# A minibinder against an Lcl C-terminal domain-containing protein

A loop-borne tyrosine, offering a broad aromatic face and a polar tip, marks the site studied here on an Lcl C-terminal domain-containing protein. All structures and binding effects are computational predictions, with no experimental measurement behind them.

Target sequence: MKFKLITTFAAMSLSFNVIAGVCYDSVTQTTPTERFTINTDGTVSDSKTGLMWQRCSYGQVYNNATATCEGSTPSLTWQAALRGAVNDTTASYNDWQVPNIKELASIVEHRCTEPSINESVFLGTKLQNYWTNTSGVNTINSAWVYQFASGLNSLHAKTSSVYLRLMRYEK

Starting 76-residue binder: QDRPSEEEIELFLDFIRELIEENKKSLSESEYFEKFEKFIKENFPGASSKVYRHLRSLFEYEMGEHFPDLFDFFYQ

Backbone model:
């Protein structure tokens, strides 16, 4: 007779439905943990979009041994955010980019607020605005952001100080 | 209030489902948005700015998922 090892089913289920925010039962989770592969180099591969994300906010350094993001994450102007992406070499990649609004929206957890992000995947997330590289069509001096406290987008002047998470096309 | 109630979300999701099922890409992006605005005006006339923006964010997400080639209004 074989013993069935069922012990981890309860432990595995906690990563699906335990979010530290206010969640709507009626909304299907949009960023389930199984969609993502957590790499050991501080990157996250997203099977749904083909994107790779930095696991930490810009300016932090991932510590794989502790699964933590260390250091400060600055808020930046839009120009500094674009410059930051060009200069970033996390995980020895040199093609990091500021996401466009659709790409950033893909990691917003639309089921929940406070936060509106899967914190088991995306560590060290400020519950504040994050830049996209999408300019306002009728407001060229503004660009779109998502706020991860609320999951809401808005236009912000490019001179504002806003946080950043970088991505690249994994292909 | 700063966010929709669960009941308000349920009503809104019913609207989204009906909108998707009844129109199946027969409308333009602007026509879908006009239906959204009409629904909000009729069912959420006293909604705060934050409630409105929450429903709009969810609308944009759901429409983008169901009609990925139609909805480019993020680039407007």
């Amino acid at each position: 007779m074989k013993f069935k090892l069922i012990t981890t089913f309860a432990a595995m289920s906690l990563s699906f439905n335990v979010i530290a925010g206010v969640c709507y039962d009626s909304v299907t989770q949009t960023t389930p943990t199984e969609r993502f592969t957590i790499n050991t180099d501080g990157t996250v591969s997203d099977s749904k979009t083909g994107l790779m994300w930095q696991r930490c906010s810009y300016g932090q350094v991932y510590n794989n041994a502790t699964a933590t993001c260390e250091g400060s994450t600055p808020s930046l102007t839009w120009q500094a955010a674009l410059r930051g992406a060009v200069n970033d070499t996390t995980a020895s990649y040199n093609d990091w980019q500021v996401p466009n609004i659709k790409e950033l929206a893909s990691i917003v957890e639309h089921r929940c607020t406070e936060p509106s992000i899967n914190e088991s995947v995306f560590l060290g997330t400020k519950l504040q605005n994050y830049w996209t590289n999408t300019s306002g069509v009728n407001t060229i001096n503004s660009a779109w952001v998502y706020q991860f406290a609320s999951g809401l987008n808005s236009l912000h002047a490019k001179t504002s100080s806003v946080y950043l998470r970088l991505m690249r096309y994994e292909k | 209030q700063d966010r929709p109630s669960e009941e308000e979300i349920e009503l809104f999701l019913d609207f989204i489902r009906e909108l998707i099922e009844e129109n199946k890409k027969s409308l333009s992006e602007s026509e879908y948005f006009e239906k959204f605005e009409k629904f909000i005006k009729e069912n959420f006339p006293g909604a705060s700015s934050k409630v409105y923006r929450h429903l709009r964010s969810l609308f944009e997400y759901e429409m983008g998922e169901h009609f990925p080639d139609l909805f480019d209004f993020f680039y407007q």

That tyrosine, target Y24, initially meets the binder's N-terminal loop and helix 1, while helix 3 lies against target H110 and L152. Mutations are always in the binder, and each mutant is compared with the baseline, the best design so far.

## The terminal loops and neighbouring helices

Owing to R3E, E10R, E60M and F74K together, the predicted complex weakens greatly. In the baseline, binder R3 rests against target V22, E10 and E60 hydrogen-bond to target S26 and N153 respectively, and F74 has no stable contact. The mutant cannot be placed reliably on the target, so no single mutation can be blamed.

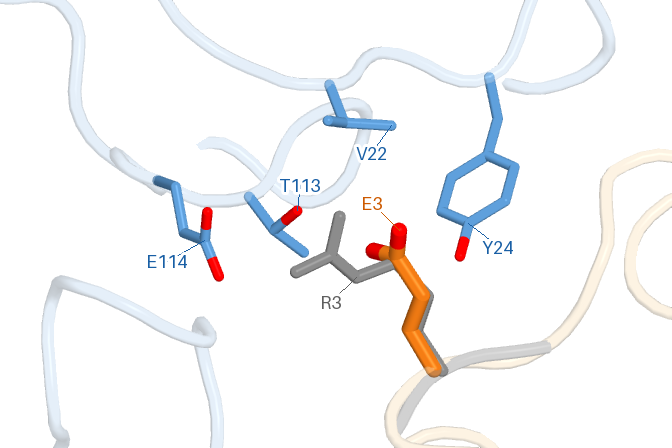
R3E, laid onto the earlier pose near target V22, Y24, T113 and E114, with the old side chain gray, the new one orange and target residues blue. Here and below, any dashes link polar atoms that lie close in one sampled model; only those that persist from model to model count as bonds in the text.

F73P leaves the binder's predicted hold much tighter. In the C-terminal loop, F73 has no lasting contact, whereas proline lies against target K102. The pose shifts, bringing binder K50, L58 and F74 against target L152, V27 and T49 respectively, while S57 and E60 lose hydrogen bonds. Proline restricts the backbone and may hold this loop in a useful shape. This mutant becomes the baseline.

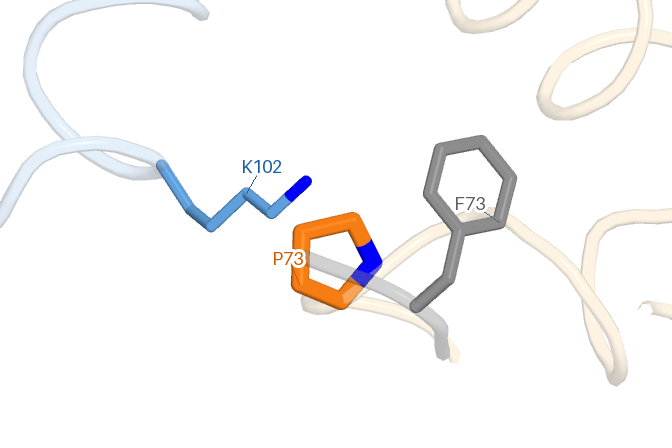
F73P beside target K102, with the old binder laid onto the new pose.

## Helix 3 and the surface around target H110

With R3Q, E10M, S57T and Y61R, predicted binding goes down sharply. Binder Q3 keeps target V22 but loses Y24, M10 gives up the hydrogen bond to target S26, and R61 keeps target H110 but not T30. In the shifted pose, binder T57 gains a hydrogen bond to the backbone of target S150, apparently too little to compensate.

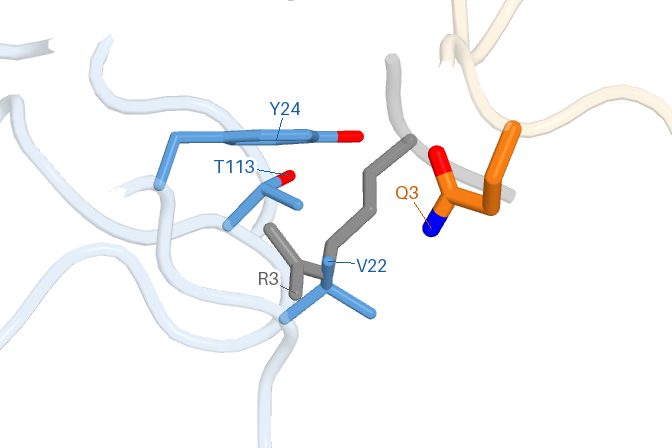
R3Q near target V22, Y24 and T113, with the old binder laid onto the new pose.

Compared with the baseline, the binder carrying Y61N shows a loss of predicted affinity. The tyrosine on helix 3 spans target T30 and H110. Asparagine touches and hydrogen-bonds to H110 but no longer reaches T30, and the pose moves. A polar bond seems a poor exchange for the ring's broad surface.

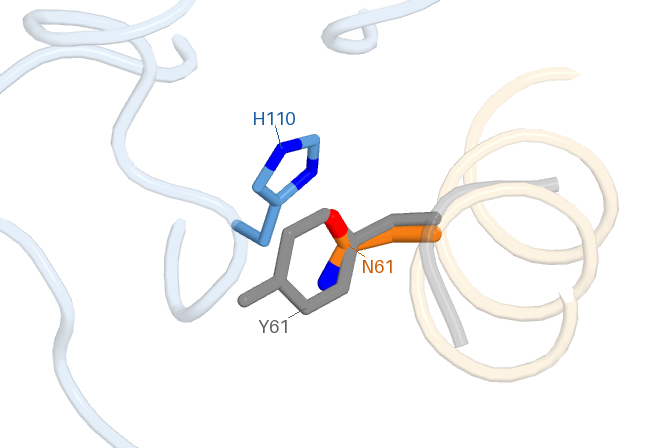
Y61N beside target H110, with the old binder laid onto the new pose.

When Y61A is introduced, predicted affinity falls steeply. Alanine still touches target H110 but loses T30, and binder E6 also loses its hydrogen bonds to target S26. The large ring may therefore help seat helix 1 as well as its own helix.

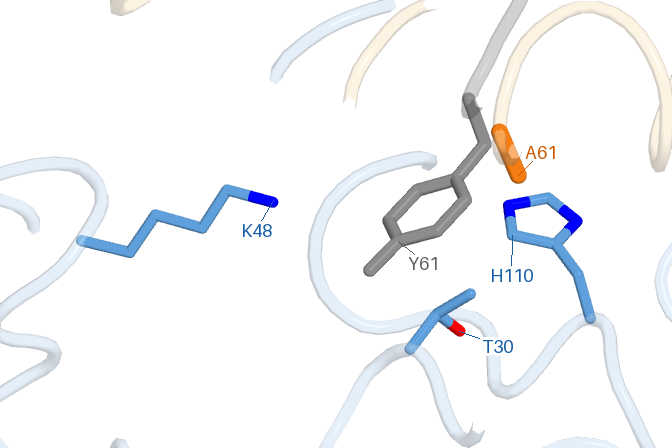
Y61A with target T30, K48 and H110.

Owing to E6Y and Y61M, the modelled complex weakens markedly. Binder M61 preserves the contacts with target T30 and H110. On helix 1, however, Y6 touches only target Y24, abandoning the glutamate's hydrogen bonds to the D25 backbone and to S26. That loss is a plausible cause, although losing the ring at position 61 may contribute.

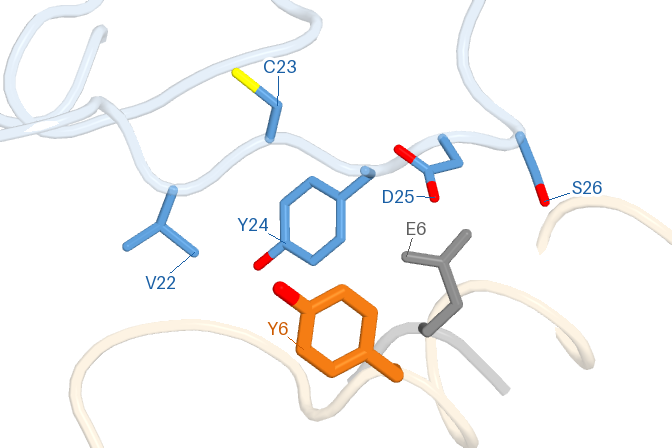
E6Y beside the target loop from V22 to S26.

R53N and L58I leave the predicted hold tighter. Binder N53 stays against target L152 without the arginine's hydrogen bond to the N153 backbone, and I58 only grazes target V27, which leucine contacts more fully. The pose shifts, so that binder L13 meets target V27 and K50 forms a salt bridge with target E114. The benefit may come from this reseating, and both mutations enter the baseline.

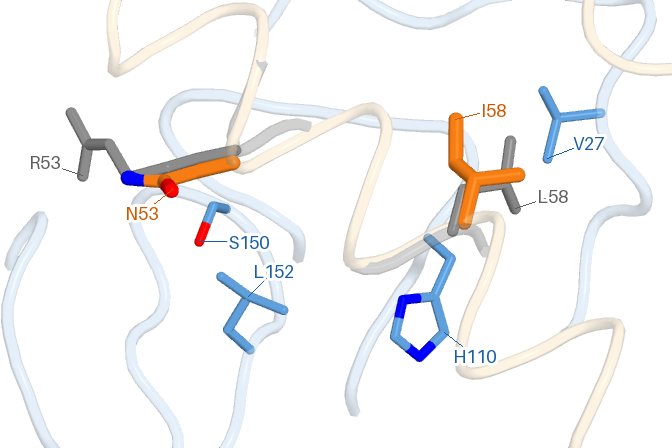
R53N and L58I near target V27, H110, S150 and L152, with the old binder laid onto the new pose.

With E6L and S57N, predicted binding drops substantially. Binder N57 retains the serine's contacts with target S150, G151 and L152 and adds a hydrogen bond to H110. Binder L6, unable to hydrogen-bond through its side chain, disengages from target Y24, D25 and S26. This again suggests that E6 matters, though neither mutation is tested alone.

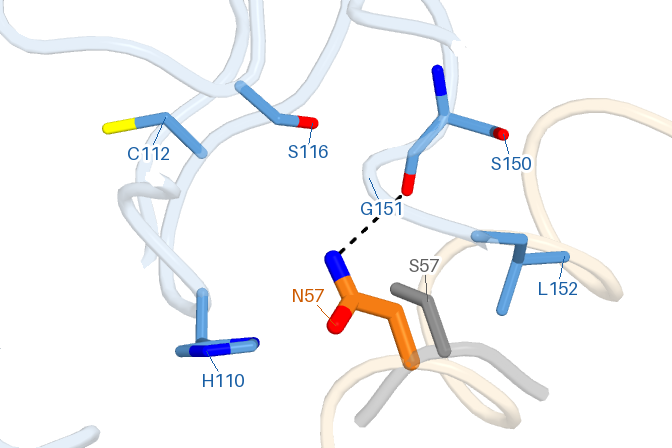
S57N among target H110, C112, S116, S150, G151 and L152.

## Contacts with target E114, K102, V27 and Y24

Relative to the baseline, the K50V binder shows essentially no change in predicted affinity. Valine on helix 3 still touches target E114 but cannot form the lysine's salt bridge. Such ion pairs often contribute little when they compete with water. The baseline keeps K50.

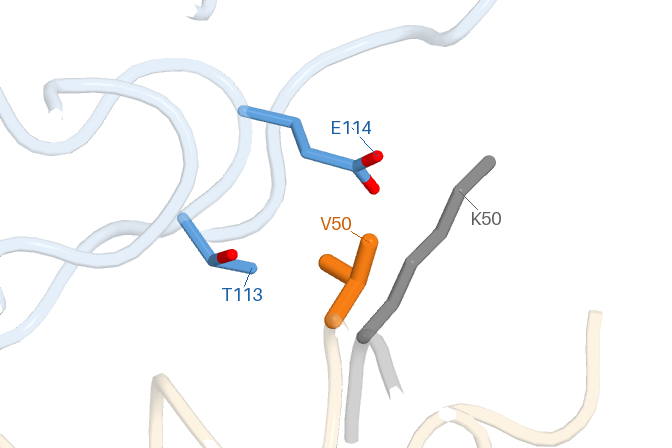
K50V beside target T113 and E114.

When F74I is introduced, predicted affinity holds. The phenylalanine in the C-terminal loop by now contacts target I101, K102, T134 and W144. Isoleucine keeps only K102, but binder P73 picks up target I101, which may compensate. F74 is retained.

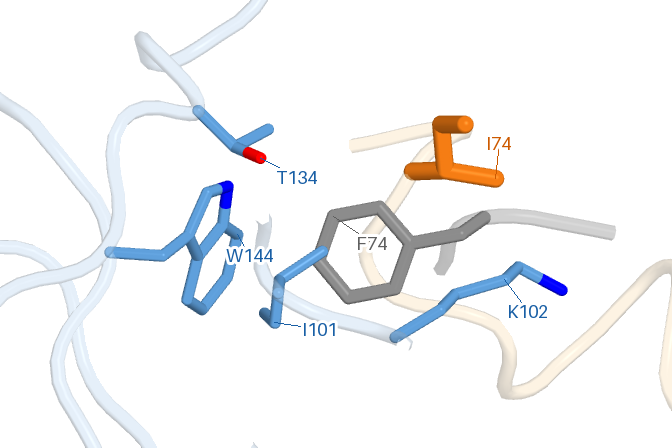
F74I with target I101, K102, T134 and W144.

With I58M, the modelled complex stays about as stable as before. The helix 3 isoleucine only brushes target V27 and H110, whereas the longer methionine settles against H110, and binder F74 loses target K102. Either hydrophobic side chain appears adequate, and I58 stays.

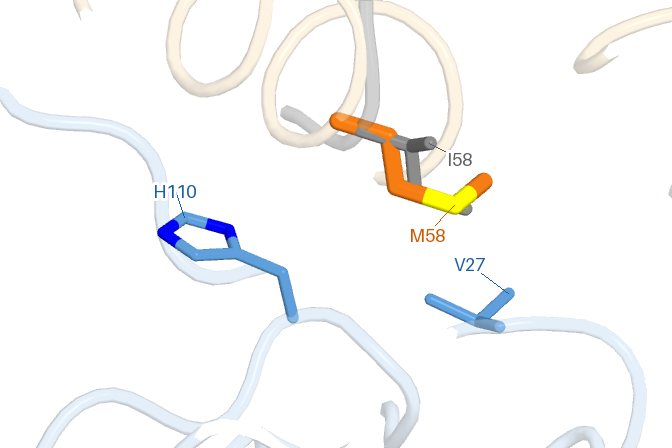
I58M near target V27 and H110.

P4E leaves the predicted hold much looser. Binder E4 keeps the backbone hydrogen bond to target Y24 and adds contact with that residue, while neighbouring R3 loses a salt bridge to target E114. These changes hardly explain so large an effect. Proline may stiffen the N-terminal loop, or the added negative charge may be unwelcome near an acidic surface.

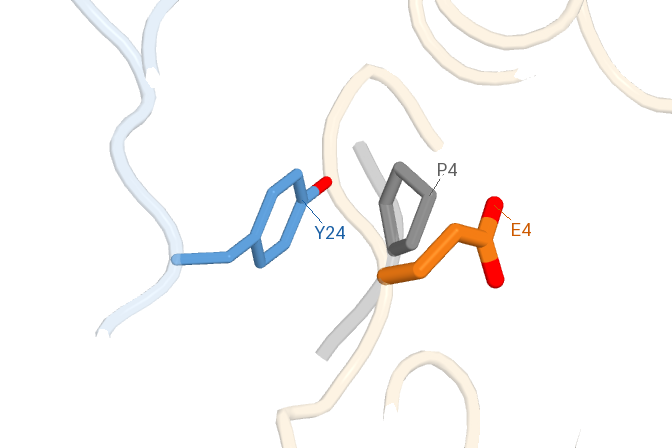
P4E beside target Y24.

With K50D, predicted binding stays put. The salt bridge to target E114 gives way to a close approach of like charges, and binder F74 loses target K102. Together with K50V, this suggests that charge at position 50 matters little. The baseline is unchanged.

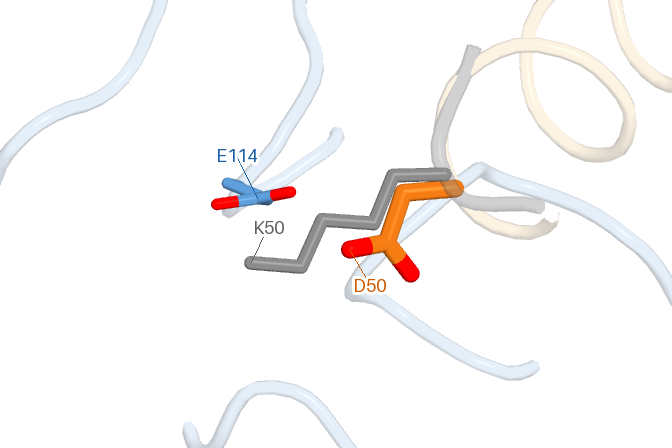
K50D beside target E114.

## The target's Y24 loop and L152 strand

Compared with the baseline, the binder carrying I9M, K50L, E60N and E62R shows a gain in predicted affinity. On helix 1, M9 extends the isoleucine's contact with target Y24 to V27. On helix 3, L50 trades the salt bridge for packing against target E114 and A149, N60 skims target L152 and N153, and R62 loses a marginal contact with target T28. Binder E10 still touches target S26 but no longer hydrogen-bonds to it. Broader nonpolar packing may explain the gain, but no mutation is isolated, and all four enter the baseline.

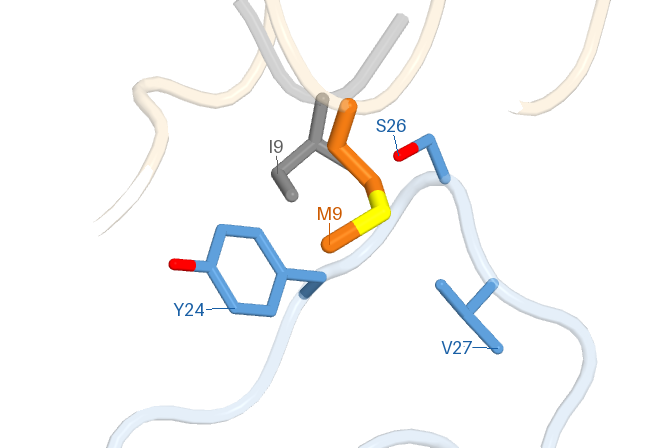
I9M with target Y24, S26 and V27.

When N60Q is introduced, predicted affinity is about the same. The longer amide reaches target N153 to form a hydrogen bond, while binder H54 loses contact with target S150. The new bond brings no evident net benefit, and N60 is kept.

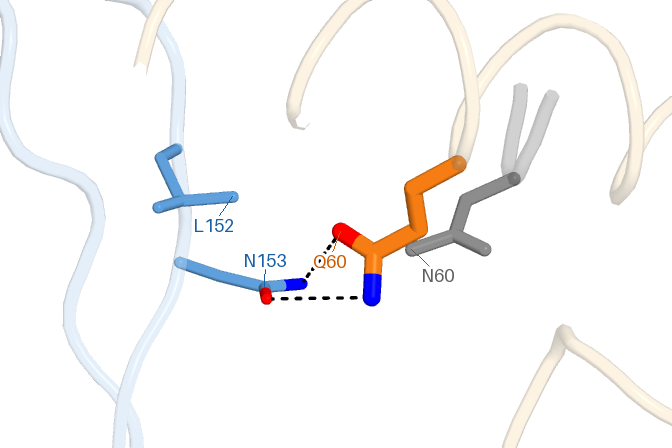
N60Q near target L152 and N153.

With R3Y, the modelled complex remains about as strong. In the N-terminal loop, tyrosine keeps the arginine's contact with target V22, adds T113 and hydrogen-bonds to E114. Binder H54 also engages target C112. The richer contacts do not account for the flat outcome, and R3 stays.

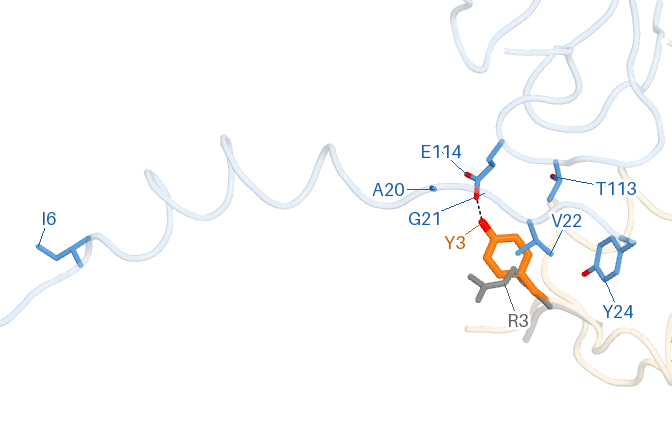
R3Y near target V22, Y24, T113 and E114.

R3Y combined with E10K leaves the predicted hold as it was. Binder Y3 again meets target V22, T113 and E114, and K10 lies against target S26 much as the glutamate does. Position 10 seems to tolerate charge reversal in this setting. Neither mutation is adopted.

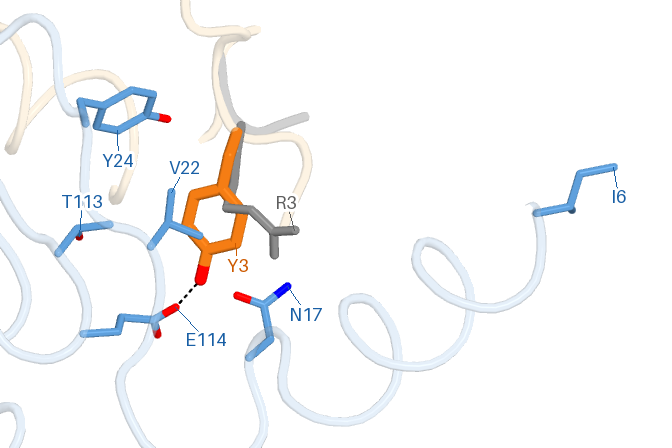
R3Y in the mutant also carrying E10K, near target V22, Y24, T113 and E114.

With R56K, predicted binding is effectively unchanged. Both helix 3 side chains rest against target L152, probably through the hydrocarbon stem that arginine and lysine share. R56 is retained.

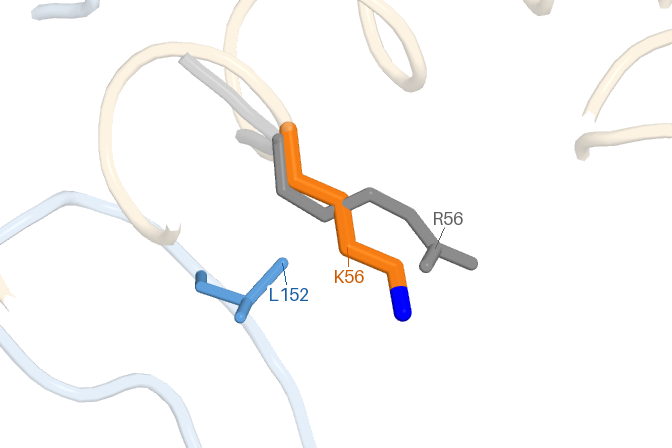
R56K beside target L152.

## The assembled interface

The best design carries I9M, K50L, R53N, L58I, E60N, E62R and F73P. It is predicted to bind far better than the starting binder, with a confidently modelled interface.

Final binder: QDRPSEEEMELFLDFIRELIEENKKSLSESEYFEKFEKFIKENFPGASSLVYNHLRSIFNYRMGEHFPDLFDPFYQ

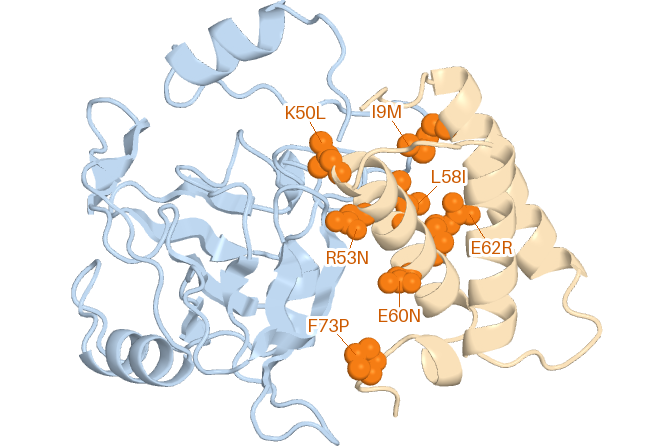
The whole final complex, with the target pale blue, the binder pale orange and side chains that differ from the start as orange spheres.

## What this target wants from a binder

At the target loop from Y24 to V27, the predictions favor proline at binder position 4 and a hydrogen-bonding glutamate at position 6, although E6 is only ever replaced alongside another mutation. Binder M9 and L13 supply hydrophobic cover. On helix 3, the predictions favor a large side chain at position 61, with tyrosine the best of those tried, spanning target T30 and H110. Binder H54 and S57 bond to the target backbone, and N53 and R56 lie against target L152. In the C-terminal loop, proline at position 73 gives the largest predicted gain, flanked by D72, which pairs with target K102, and a hydrophobic residue at 74.

Binder positions 50, 56, 58, 60 and 74 tolerate the single mutations tried, as does position 3 with tyrosine. The predictions argue against glutamate at position 4, a small residue at 61 and, less certainly, a hydrophobic one at 6. They also caution against assuming that an extra hydrogen bond or salt bridge improves a design.